Editing a nanobody against a bacterial YaeQ family protein

The target was a YaeQ family protein from bacteria, with this sequence: MALTSTIHRFQIQLSDVDRGVYESLDLRVAQHPSESAQRMLARVLAYALRHEEGIDFGRGLSTVEEPALWVKDLRGEVTAWIDVGFPAATRLHRASKTGARVFVYVYAPKGAAPWIAEMAKATIHRKDEIEAWSLPSELLEPLETRLDRNVSWSVTVSDGRLYVQHGDETFEGTPERLAL

The starting nanobody, numbered sequentially along its chain, was: QVQLVESGGGLVQAGGSLRLSCAVSGRTSSLKTMGWFRQAPGKEREFVATIRWNSGTTLYADSVKGRFTISRDTAKNMVFLQMNSLKIEDTALYYCAVTSAQLGGPFAPPELFDYWGQGTQVTVSS

Co-folded model of the target and the binder:
């Protein structure tokens, strides 16, 4: 068994009422040894929140030039660039210059203020079109506590609220738009 | 169910080339990733190459990068492995494998794949 990554299986029934997306997702996600559980969960939740045909995971921390997730059209062109955490302004600038839609999901809200201040001062191509969202800690913390190698969720998105059912428990929270 | 049939193996001199084919049949509409693996005698089965069915995005083991090319024909439900500049250490039983799961990571260990072929032998001689 390799010691470099841990594999988690997420079986997700997605009901995104806001977008009309209803999917059964079977995700087998590698957690890099330097990746926190919350960062991995942010990648999985972003996959669900941005699910559309052509969405796929990047290679993660082993290939830093790739986003956490992207969407590609049938020609292989990147139409969405989806990052997690606190990407550098130059990284967002380059992603936006490609013409892709750009999304950021922040999973460590205590670090968000300095990152937002840095983004506010930076020159980023089409900065006003970048969607940055803060994932609520009241959702991430209990999901992290219950994380296992095999996870089965029912995920509902309605009126901007995210509901994650794990067994008999449901955790919820509203991702909040961050002004850059 | 999904069935996989590999073909194209054989004996080849070092420096030569072979092209492996994998015909995929059955319930193929949900397949997400296809790949080639190999197993030499006395060794564990190891990843060689994968391809994302929809996007065509590829991943290669370091030992074959630059020499092997994975490709697919979505209309015929086929996956190919072009093997160039073959070395004696490439000698192995080569398997085609597929999964309907979305893989999220930089590697493709065999346990992530749901369906397997019976394999085709590649033997590289000096």
């Amino acid at each position: 068994m390799a010691l470099t990554s841990t594999i988690h299986r997420f079986q997700i029934q997605l009901s995104d009422v806001d977008r009309g997306v209803y999917e059964s997702l079977d995700l087998r996600v590698a957690q890099h040894p330097s990746e926190s559980a919350q960062r991995m969960l942010a990648r999985v939740l972003a996959y669900a929140l941005r699910h559309e045909e052509g969405i796929d995971f990047g290679r993660g921390l082993s290939t830093v030039e790739e986003p956490a997730l992207w969407v590609k059209d049938l020609r292989g062109e990147v139409t969405a660039w989806i990052d997690v955490g606190f990407p550098a302004a130059t990284r967002l600038h380059r992603a936006s210059k490609t013409g892709a839609r750009v999304f950021v999901y922040v999973y460590a809200p205590k670090g968000a203020a300095p990152w937002i201040a840095e983004m506010a001062k930076a020159t980023i191509h089409r900065k006003d079109e970048i969607e940055a969202w803060s994932l609520p800690s009241e959702l991430l913390e209990p999901l992290e506590t219950r994380l296992d190698r095999n996870v089965s969720w029912s995920v509902t998105v309605s009126d901007g609220r995210l509901y994650v059912q794990h067994g008999d428990e449901t955790f919820e929270g509203t991702p909040e738009r961050l002004a850059l | 169910q999904v069935q996989l049939v590999e073909s194209g193996g054989g004996l080849v001199q070092a420096g030569g080339s072979l092209r492996l084919s994998c015909a995929v049949s059955g319930r193929t509409s949900s397949l997400k990733t296809m790949g080639w693996f190999r197993q030499a005698p006395g060794k564990e089965r190891e990843f060689v190459a994968t391809i994302r069915w929809n996007s065509g995005t590829t991943l290669y083991a370091d030992s074959v990068k630059g020499r092997f090319t994975i490709s697919r024909d979505t209309a015929k439900n086929m996956v190919f492995l072009q093997m160039n500049s073959l070395k004696i250490e490439d000698t192995a039983l080569y398997y085609c494998a597929v999964t309907s799961a979305q893989l999220g990571g930089p590697f493709a260990p065999p346990e992530l794949f749901d369906y397997w072929g019976q394999g085709t032998q590649v033997t590289v001689s000096s």

All structures and outcomes here are computed predictions, and none has been tested by experiment.

The first step was R52Y, in the binder's CDR2. Arg52 lay against target Asp56 and formed a salt bridge with it. The edit was a large predicted loss, and the starting sequence remained the working design. The variant could not be placed reliably on the target. Tyrosine has no positive charge to offer an aspartate, so losing the ion pair was a likely cause, though the stiff ring may also have fitted badly.

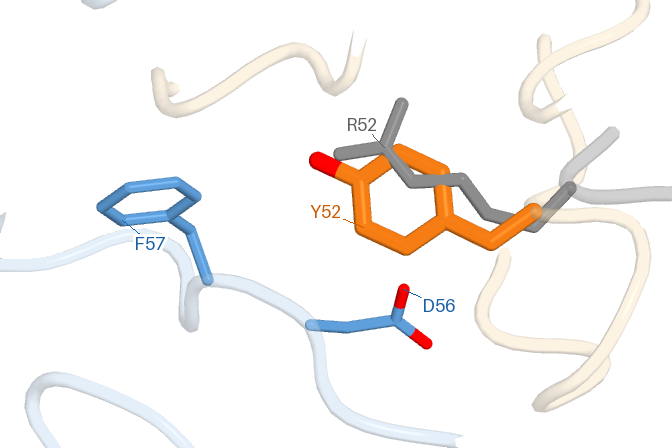
R52Y is shown near target Asp56 and Phe57, with the old side chain in gray, the new one in orange and target residues in blue. Here and below, any dashes link polar atoms that lie close in one sampled model; the text counts only contacts that most of the models share.

Next came L112F, in CDR3. Leu112 touched target Ile7 and Arg28 and had a backbone hydrogen bond to Arg28. This variant was a better predicted binder and became the working design. Phe112 kept those contacts and added target Val29. Elsewhere, binder Pro109 met Ile7, while binder Thr58 lost a backbone hydrogen bond to target Arg59. The longer side chain probably covered more of the nonpolar surface on these target strands.

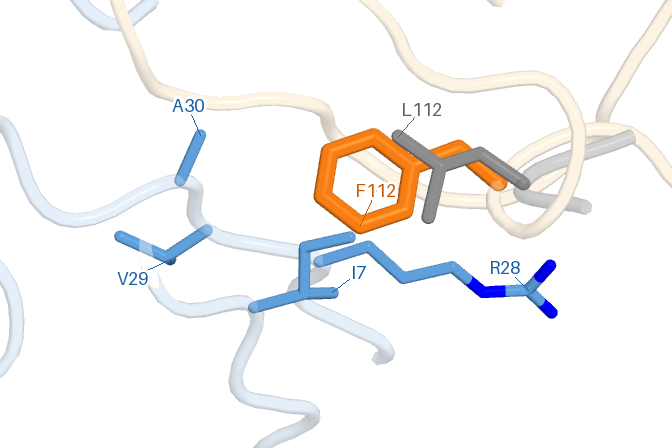
L112F is shown with target Ile7, Arg28, Val29 and Ala30.

F107L changed another CDR3 residue, whose ring rested on target Ser5 and Ala30. The result was far inferior by the score and was dropped. Leu107 made no consistent contact with the target, and binder Phe112 lost touch with Val29. Leucine is hydrophobic too, but it apparently lacked the reach or flat face needed here.

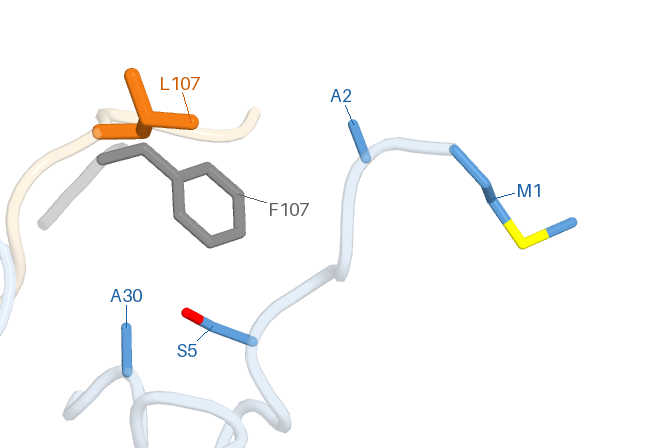
F107L is shown with target Met1, Ala2, Ser5 and Ala30.

The following step was G104R. In CDR3, Gly104 formed main-chain hydrogen bonds with the main chain of target Arg28 and Ala30, much as paired strands do. A large predicted loss followed, so glycine stayed. No dependable bound arrangement emerged. Where two backbones lie so close together, there was probably no room for a long, charged side chain.

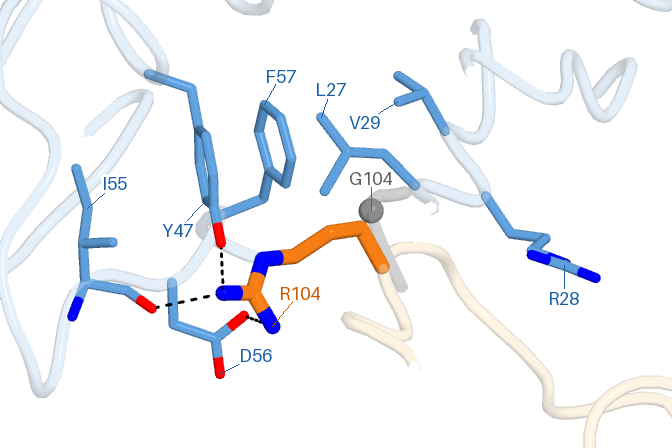
G104R is shown among target Leu27, Arg28, Val29, Tyr47, Ile55, Asp56 and Phe57.

G104A put a methyl group on the same glycine, with its backbone bonds to target Arg28 and Ala30. It was superior by the score and joined Phe112 in the working design. Ala104 preserved the backbone pairing and also touched target Val29 and Phe57. The methyl seems to have filled a small hydrophobic space, and alanine may also have made the loop less floppy.

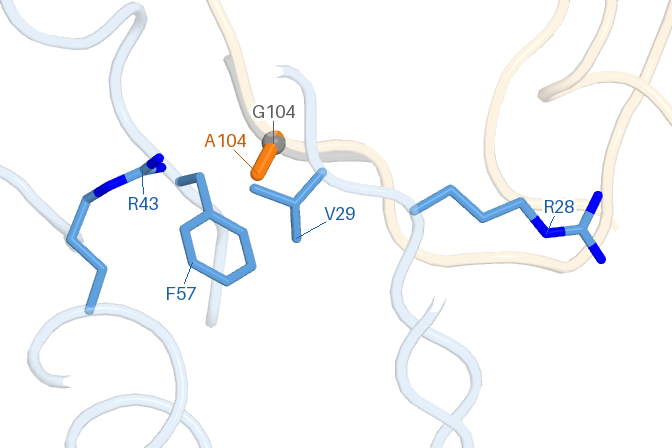
G104A is shown with target Arg28, Val29, Arg43 and Phe57.

D114Q came next, at the CDR3 aspartate that formed a salt bridge with target Arg28. This made a much poorer predicted binder and was not kept. Gln114 only grazed target Asp26 and Arg28. Binder Phe112 also lost its backbone hydrogen bond to Arg28 and its contacts with Val29 and Ala30, the latter picked up along the way. A neutral amide cannot replace an ion pair, and the bridge may have been holding the neighboring part of the loop in place.

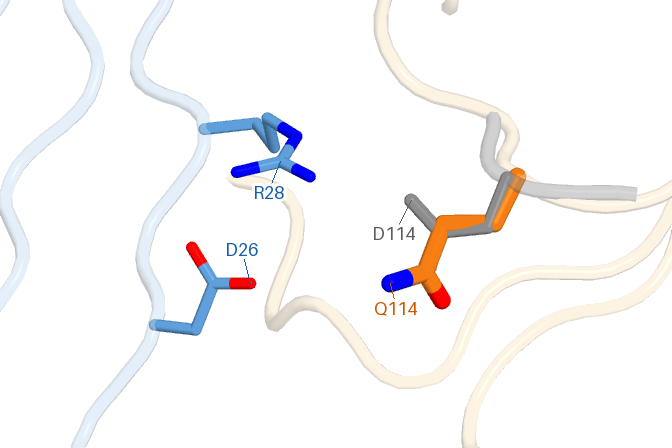
D114Q is shown with target Asp26 and Arg28.

F112S replaced the binder ring that lay across target Ile7, Arg28, Val29 and Ala30. The predicted loss was large, and phenylalanine was retained. Ser112 still touched Arg28 and kept the backbone hydrogen bond, but reached none of the nonpolar residues. That suggested the backbone bond alone was not enough and the side chain's coverage mattered.

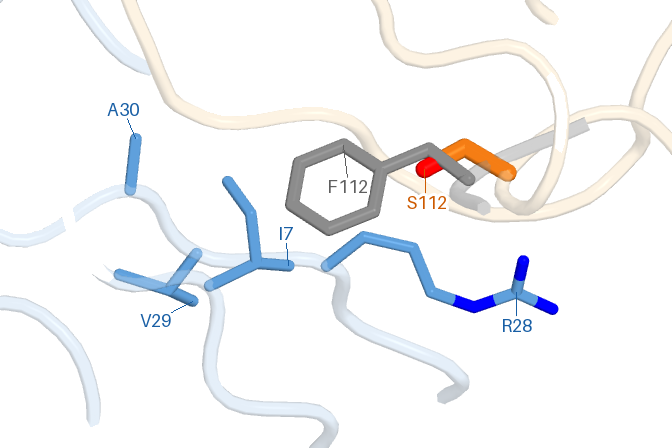
F112S is shown with target Ile7, Arg28, Val29 and Ala30.

Back in CDR2, N54R altered an asparagine that had no regular contact with the target. The edit gave a predicted gain, so the working design now carried L112F+G104A+N54R. Arg54 lay along target Glu53, Gly54 and Leu74, formed a salt bridge with Glu53 and hydrogen-bonded to the backbone of Lys72. Binder Gln102 also settled against target Asp56. Arginine's length and charge probably let an idle position reach an acidic partner and extend the interface.

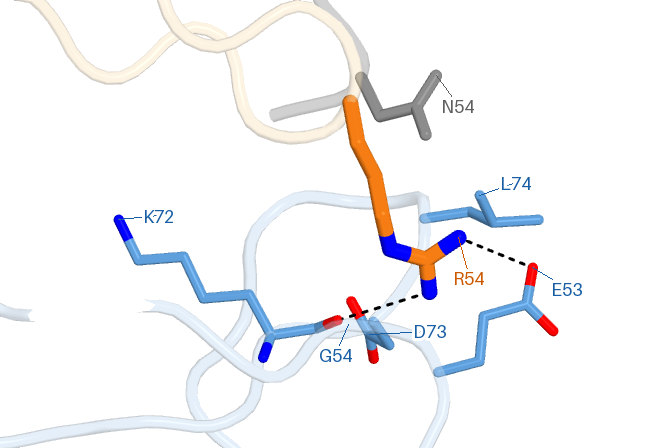
N54R is shown with target Glu53, Gly54, Lys72, Asp73 and Leu74.

With F112V, a small branched side chain replaced the ring covering target Ile7, Arg28, Val29 and Ala30. The variant was inferior by the score and was set aside. Val112 held only Arg28, backbone bond included, and binder Gln102 no longer lay against Asp56. Being hydrophobic was evidently insufficient, most likely because valine was too short to reach Ile7.

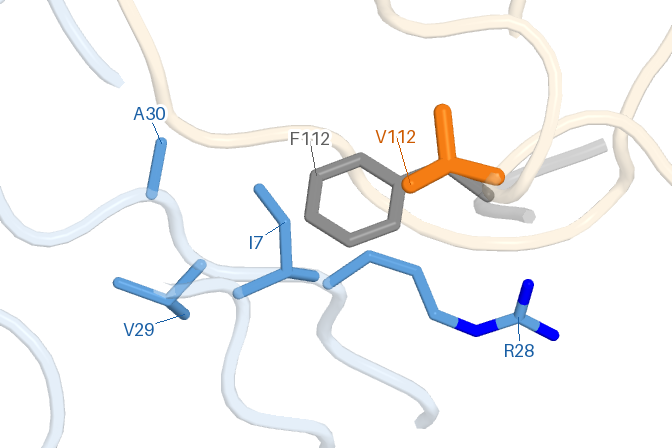
F112V is shown with target Ile7, Arg28, Val29 and Ala30.

D114T revisited the binder aspartate paired with target Arg28. It produced a poorer predicted binder, so Asp114 stayed. Thr114 had no lasting target contact. Binder Phe112 lost Val29 and its backbone bond to Arg28, Gln102 lost its packing against Asp56, and binder Lys65 came near the similarly charged target Arg59. Both neutral replacements had thus disturbed Phe112, supporting the idea that the salt bridge anchored this stretch of CDR3.

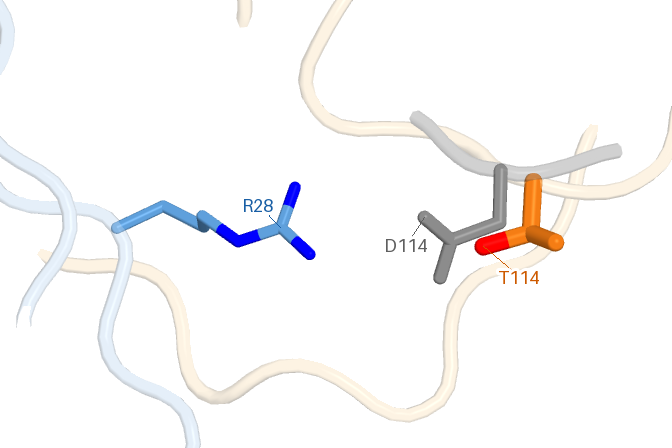
D114T is shown with target Arg28.

The next step, L103D, put an acid in place of the CDR3 leucine that leaned on target Arg28. By the score it was far inferior, and it was discarded. The prediction gave no trustworthy placement for the binder. An acid beside an arginine may look attractive, but leucine probably supplied nonpolar contact that aspartate could not. A short, charged side chain might also have upset the backbone pairing of binder residues 102 and 104 on either side.

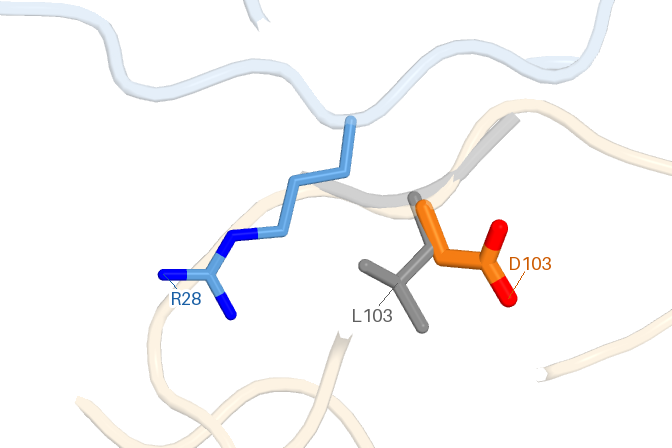
L103D is shown with target Arg28.

L103E tried the longer acid at that leucine, whose contact was again target Arg28. This was a predicted loss, though a milder one, and Leu103 remained. Glu103 formed a salt bridge with target Arg59 instead of touching Arg28. Binder Thr50 gained a hydrogen bond to Arg59, and binder Arg52 gained one to the backbone of target Phe57. However, Arg52 also ended up near the positive Arg59, and Gln102 stopped resting on Asp56. The new polar bonds apparently did not pay for the lost packing and the crowding of like charges.

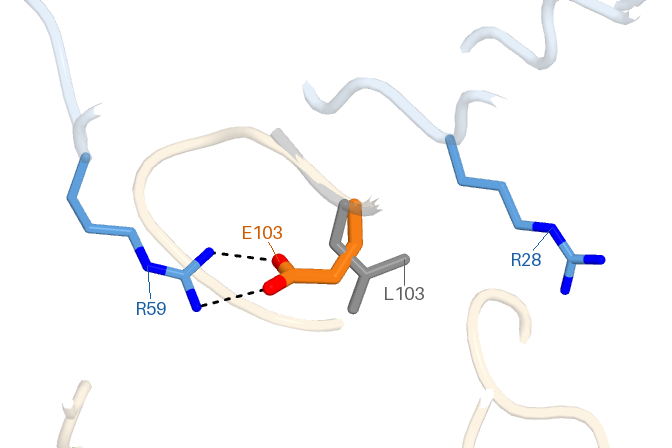
L103E is shown with target Arg28 and Arg59.

P106I changed a CDR3 proline that only brushed target Ser5, Ala30, Arg59 and Ser62. The variant came out inferior by the score and was not carried forward. Ile106 made firmer contact, with target His32 and Ser62, so the contacts did not explain the result. Proline may have been useful mainly for shaping the loop.

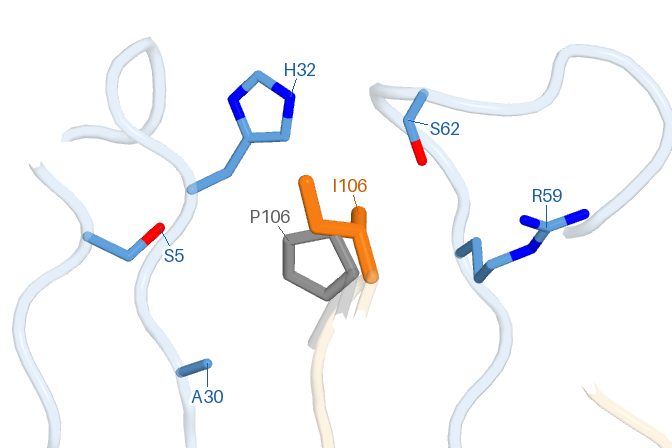
P106I is shown with target Ser5, Ala30, His32, Arg59 and Ser62.

F112L restored the starting residue in place of the ring on target Ile7, Arg28, Val29 and Ala30, now with Ala104 and Arg54 present. It was a far poorer predicted binder, and the working design was unchanged. Leu112 kept only its contact and backbone bond with Arg28, missing even Ile7, which it had touched at the start. Binder Gln102 also lost its packing on Asp56. Short reach was a plausible cause, but the contacts did not show why leucine fared worse than valine.

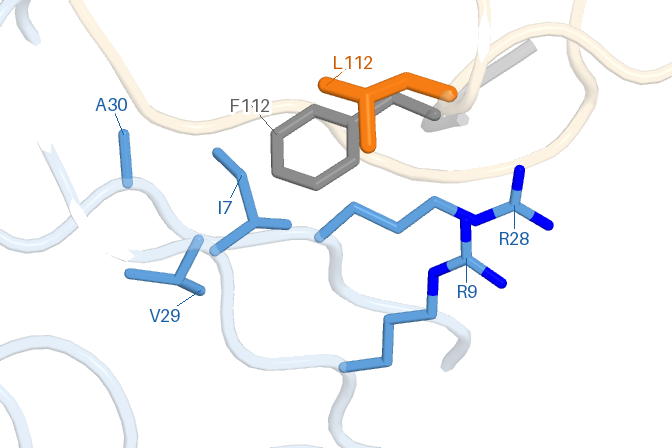
F112L is shown with target Ile7, Arg9, Arg28, Val29 and Ala30.

F112T placed a small polar residue where phenylalanine spanned target Ile7 and Arg28 through Ala30. The outcome was a predicted loss, and the edit was dropped. Like serine and valine, Thr112 retained just the Arg28 contact and backbone bond. Short side chains had lost whether polar or not, which pointed to reach more than polarity.

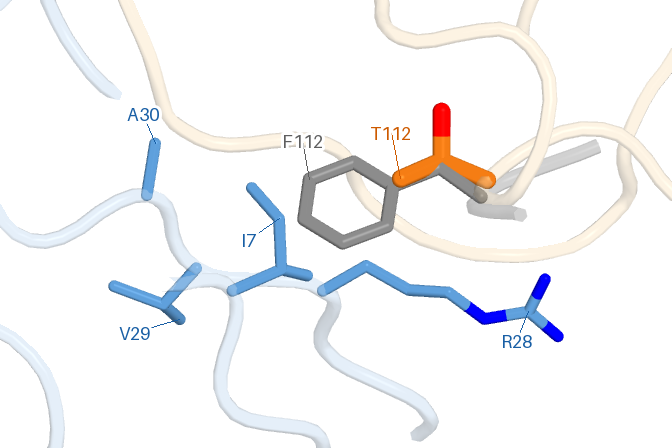
F112T is shown with target Ile7, Arg28, Val29 and Ala30.

F107Y added a hydroxyl to the binder ring that sat against target Ser5 and Ala30. It was about level by the score, so Phe107 stayed. Tyr107 kept the Ser5 contact, though not the one with Ala30, and formed no new hydrogen bond. Set beside the leucine result, this suggested that an aromatic ring was what counted, with the hydroxyl merely tolerated.

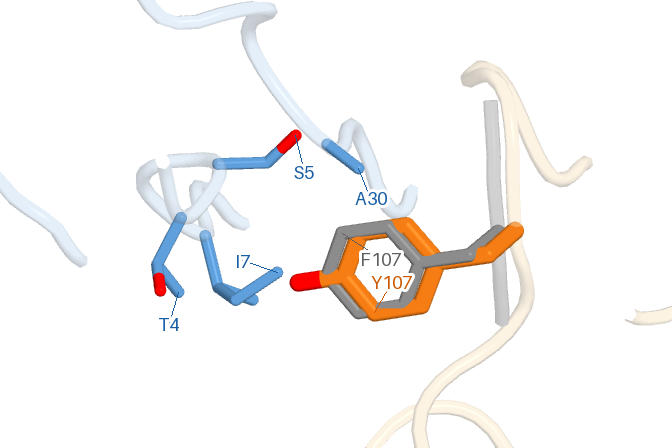
F107Y is shown with target Thr4, Ser5, Ile7 and Ala30.

F112M offered a long, flexible side chain in place of the ring on target Ile7, Arg28, Val29 and Ala30. Predicted binding was essentially unchanged, and the working design kept phenylalanine. Met112 touched Ile7 and Arg28 and preserved the backbone bond. A ring was therefore apparently not required here, nor was contact with Val29 and Ala30. Among the replacements for Phe112, only this one reached Ile7, and only this one held level.

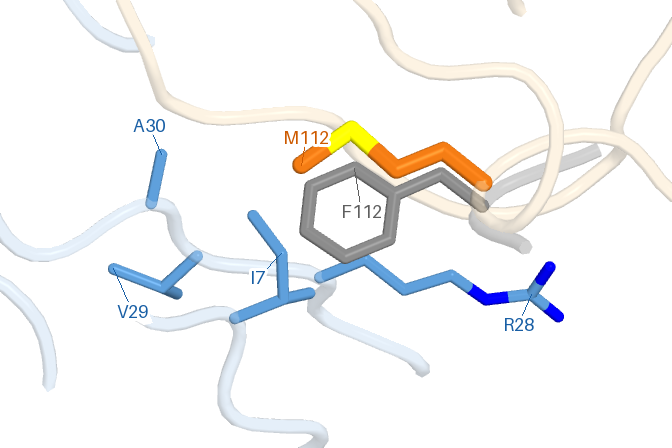
F112M is shown with target Ile7, Arg28, Val29 and Ala30.

A104P changed the binder alanine that paired with the backbone of target Arg28 and Ala30 and touched Val29 and Phe57. The edit brought a large predicted loss and was rejected. The complex could not be modelled with any certainty. Proline has no backbone NH to donate and restricts the chain's angles, so it probably broke the strand-like pairing.

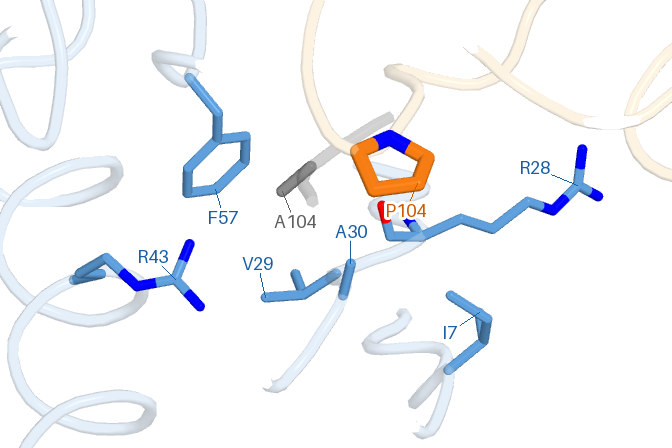
A104P is shown with target Ile7, Arg28, Val29, Ala30, Arg43 and Phe57.

The best design overall was N54R+G104A+L112F, a far better predicted binder than the start, with a confidently modelled interface. Its sequence was: QVQLVESGGGLVQAGGSLRLSCAVSGRTSSLKTMGWFRQAPGKEREFVATIRWRSGTTLYADSVKGRFTISRDTAKNMVFLQMNSLKIEDTALYYCAVTSAQLAGPFAPPEFFDYWGQGTQVTVSS

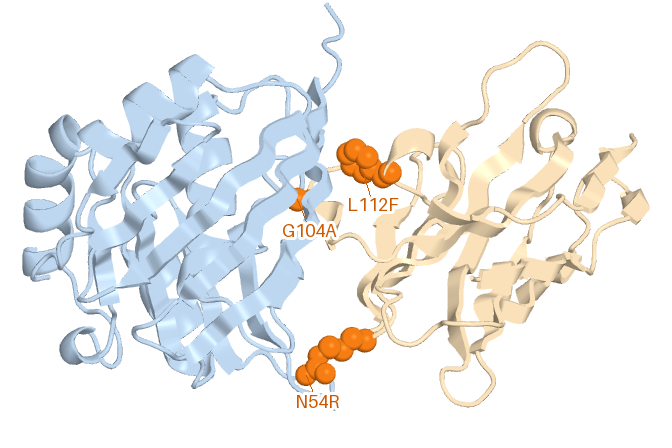
The whole final complex is shown with the target in pale blue, the binder in pale orange and the side chains that differ from the start as orange spheres.

Taken together, the predictions favored a binder whose CDR3 paired, backbone to backbone, with the target strand from Asp26 to Ala30. Binder Gln102 and Ala104 carried that pairing. Gln102, which was never edited, also hydrogen-bonded to target Tyr47 and Asp56. Position 104 did best with a small side chain and a free backbone NH, with alanine ahead of glycine. Around this core, the predictions favored leucine at 103 against target Arg28, proline at 106, an aromatic ring at 107 near target Ser5, and phenylalanine or methionine at 112 to reach target Ile7.

They also favored three charge pairs: binder Asp114 with target Arg28, binder Arg52 with target Asp56, and binder Arg54 with target Glu53. The things to avoid were arginine or proline at 104, acids at 103, isoleucine at 106, leucine at 107, leucine or shorter side chains at 112, and neutral replacements at 52 or 114. A new contact or salt bridge did not by itself ensure a predicted gain, and the edits that helped added contacts while leaving the core pairing intact.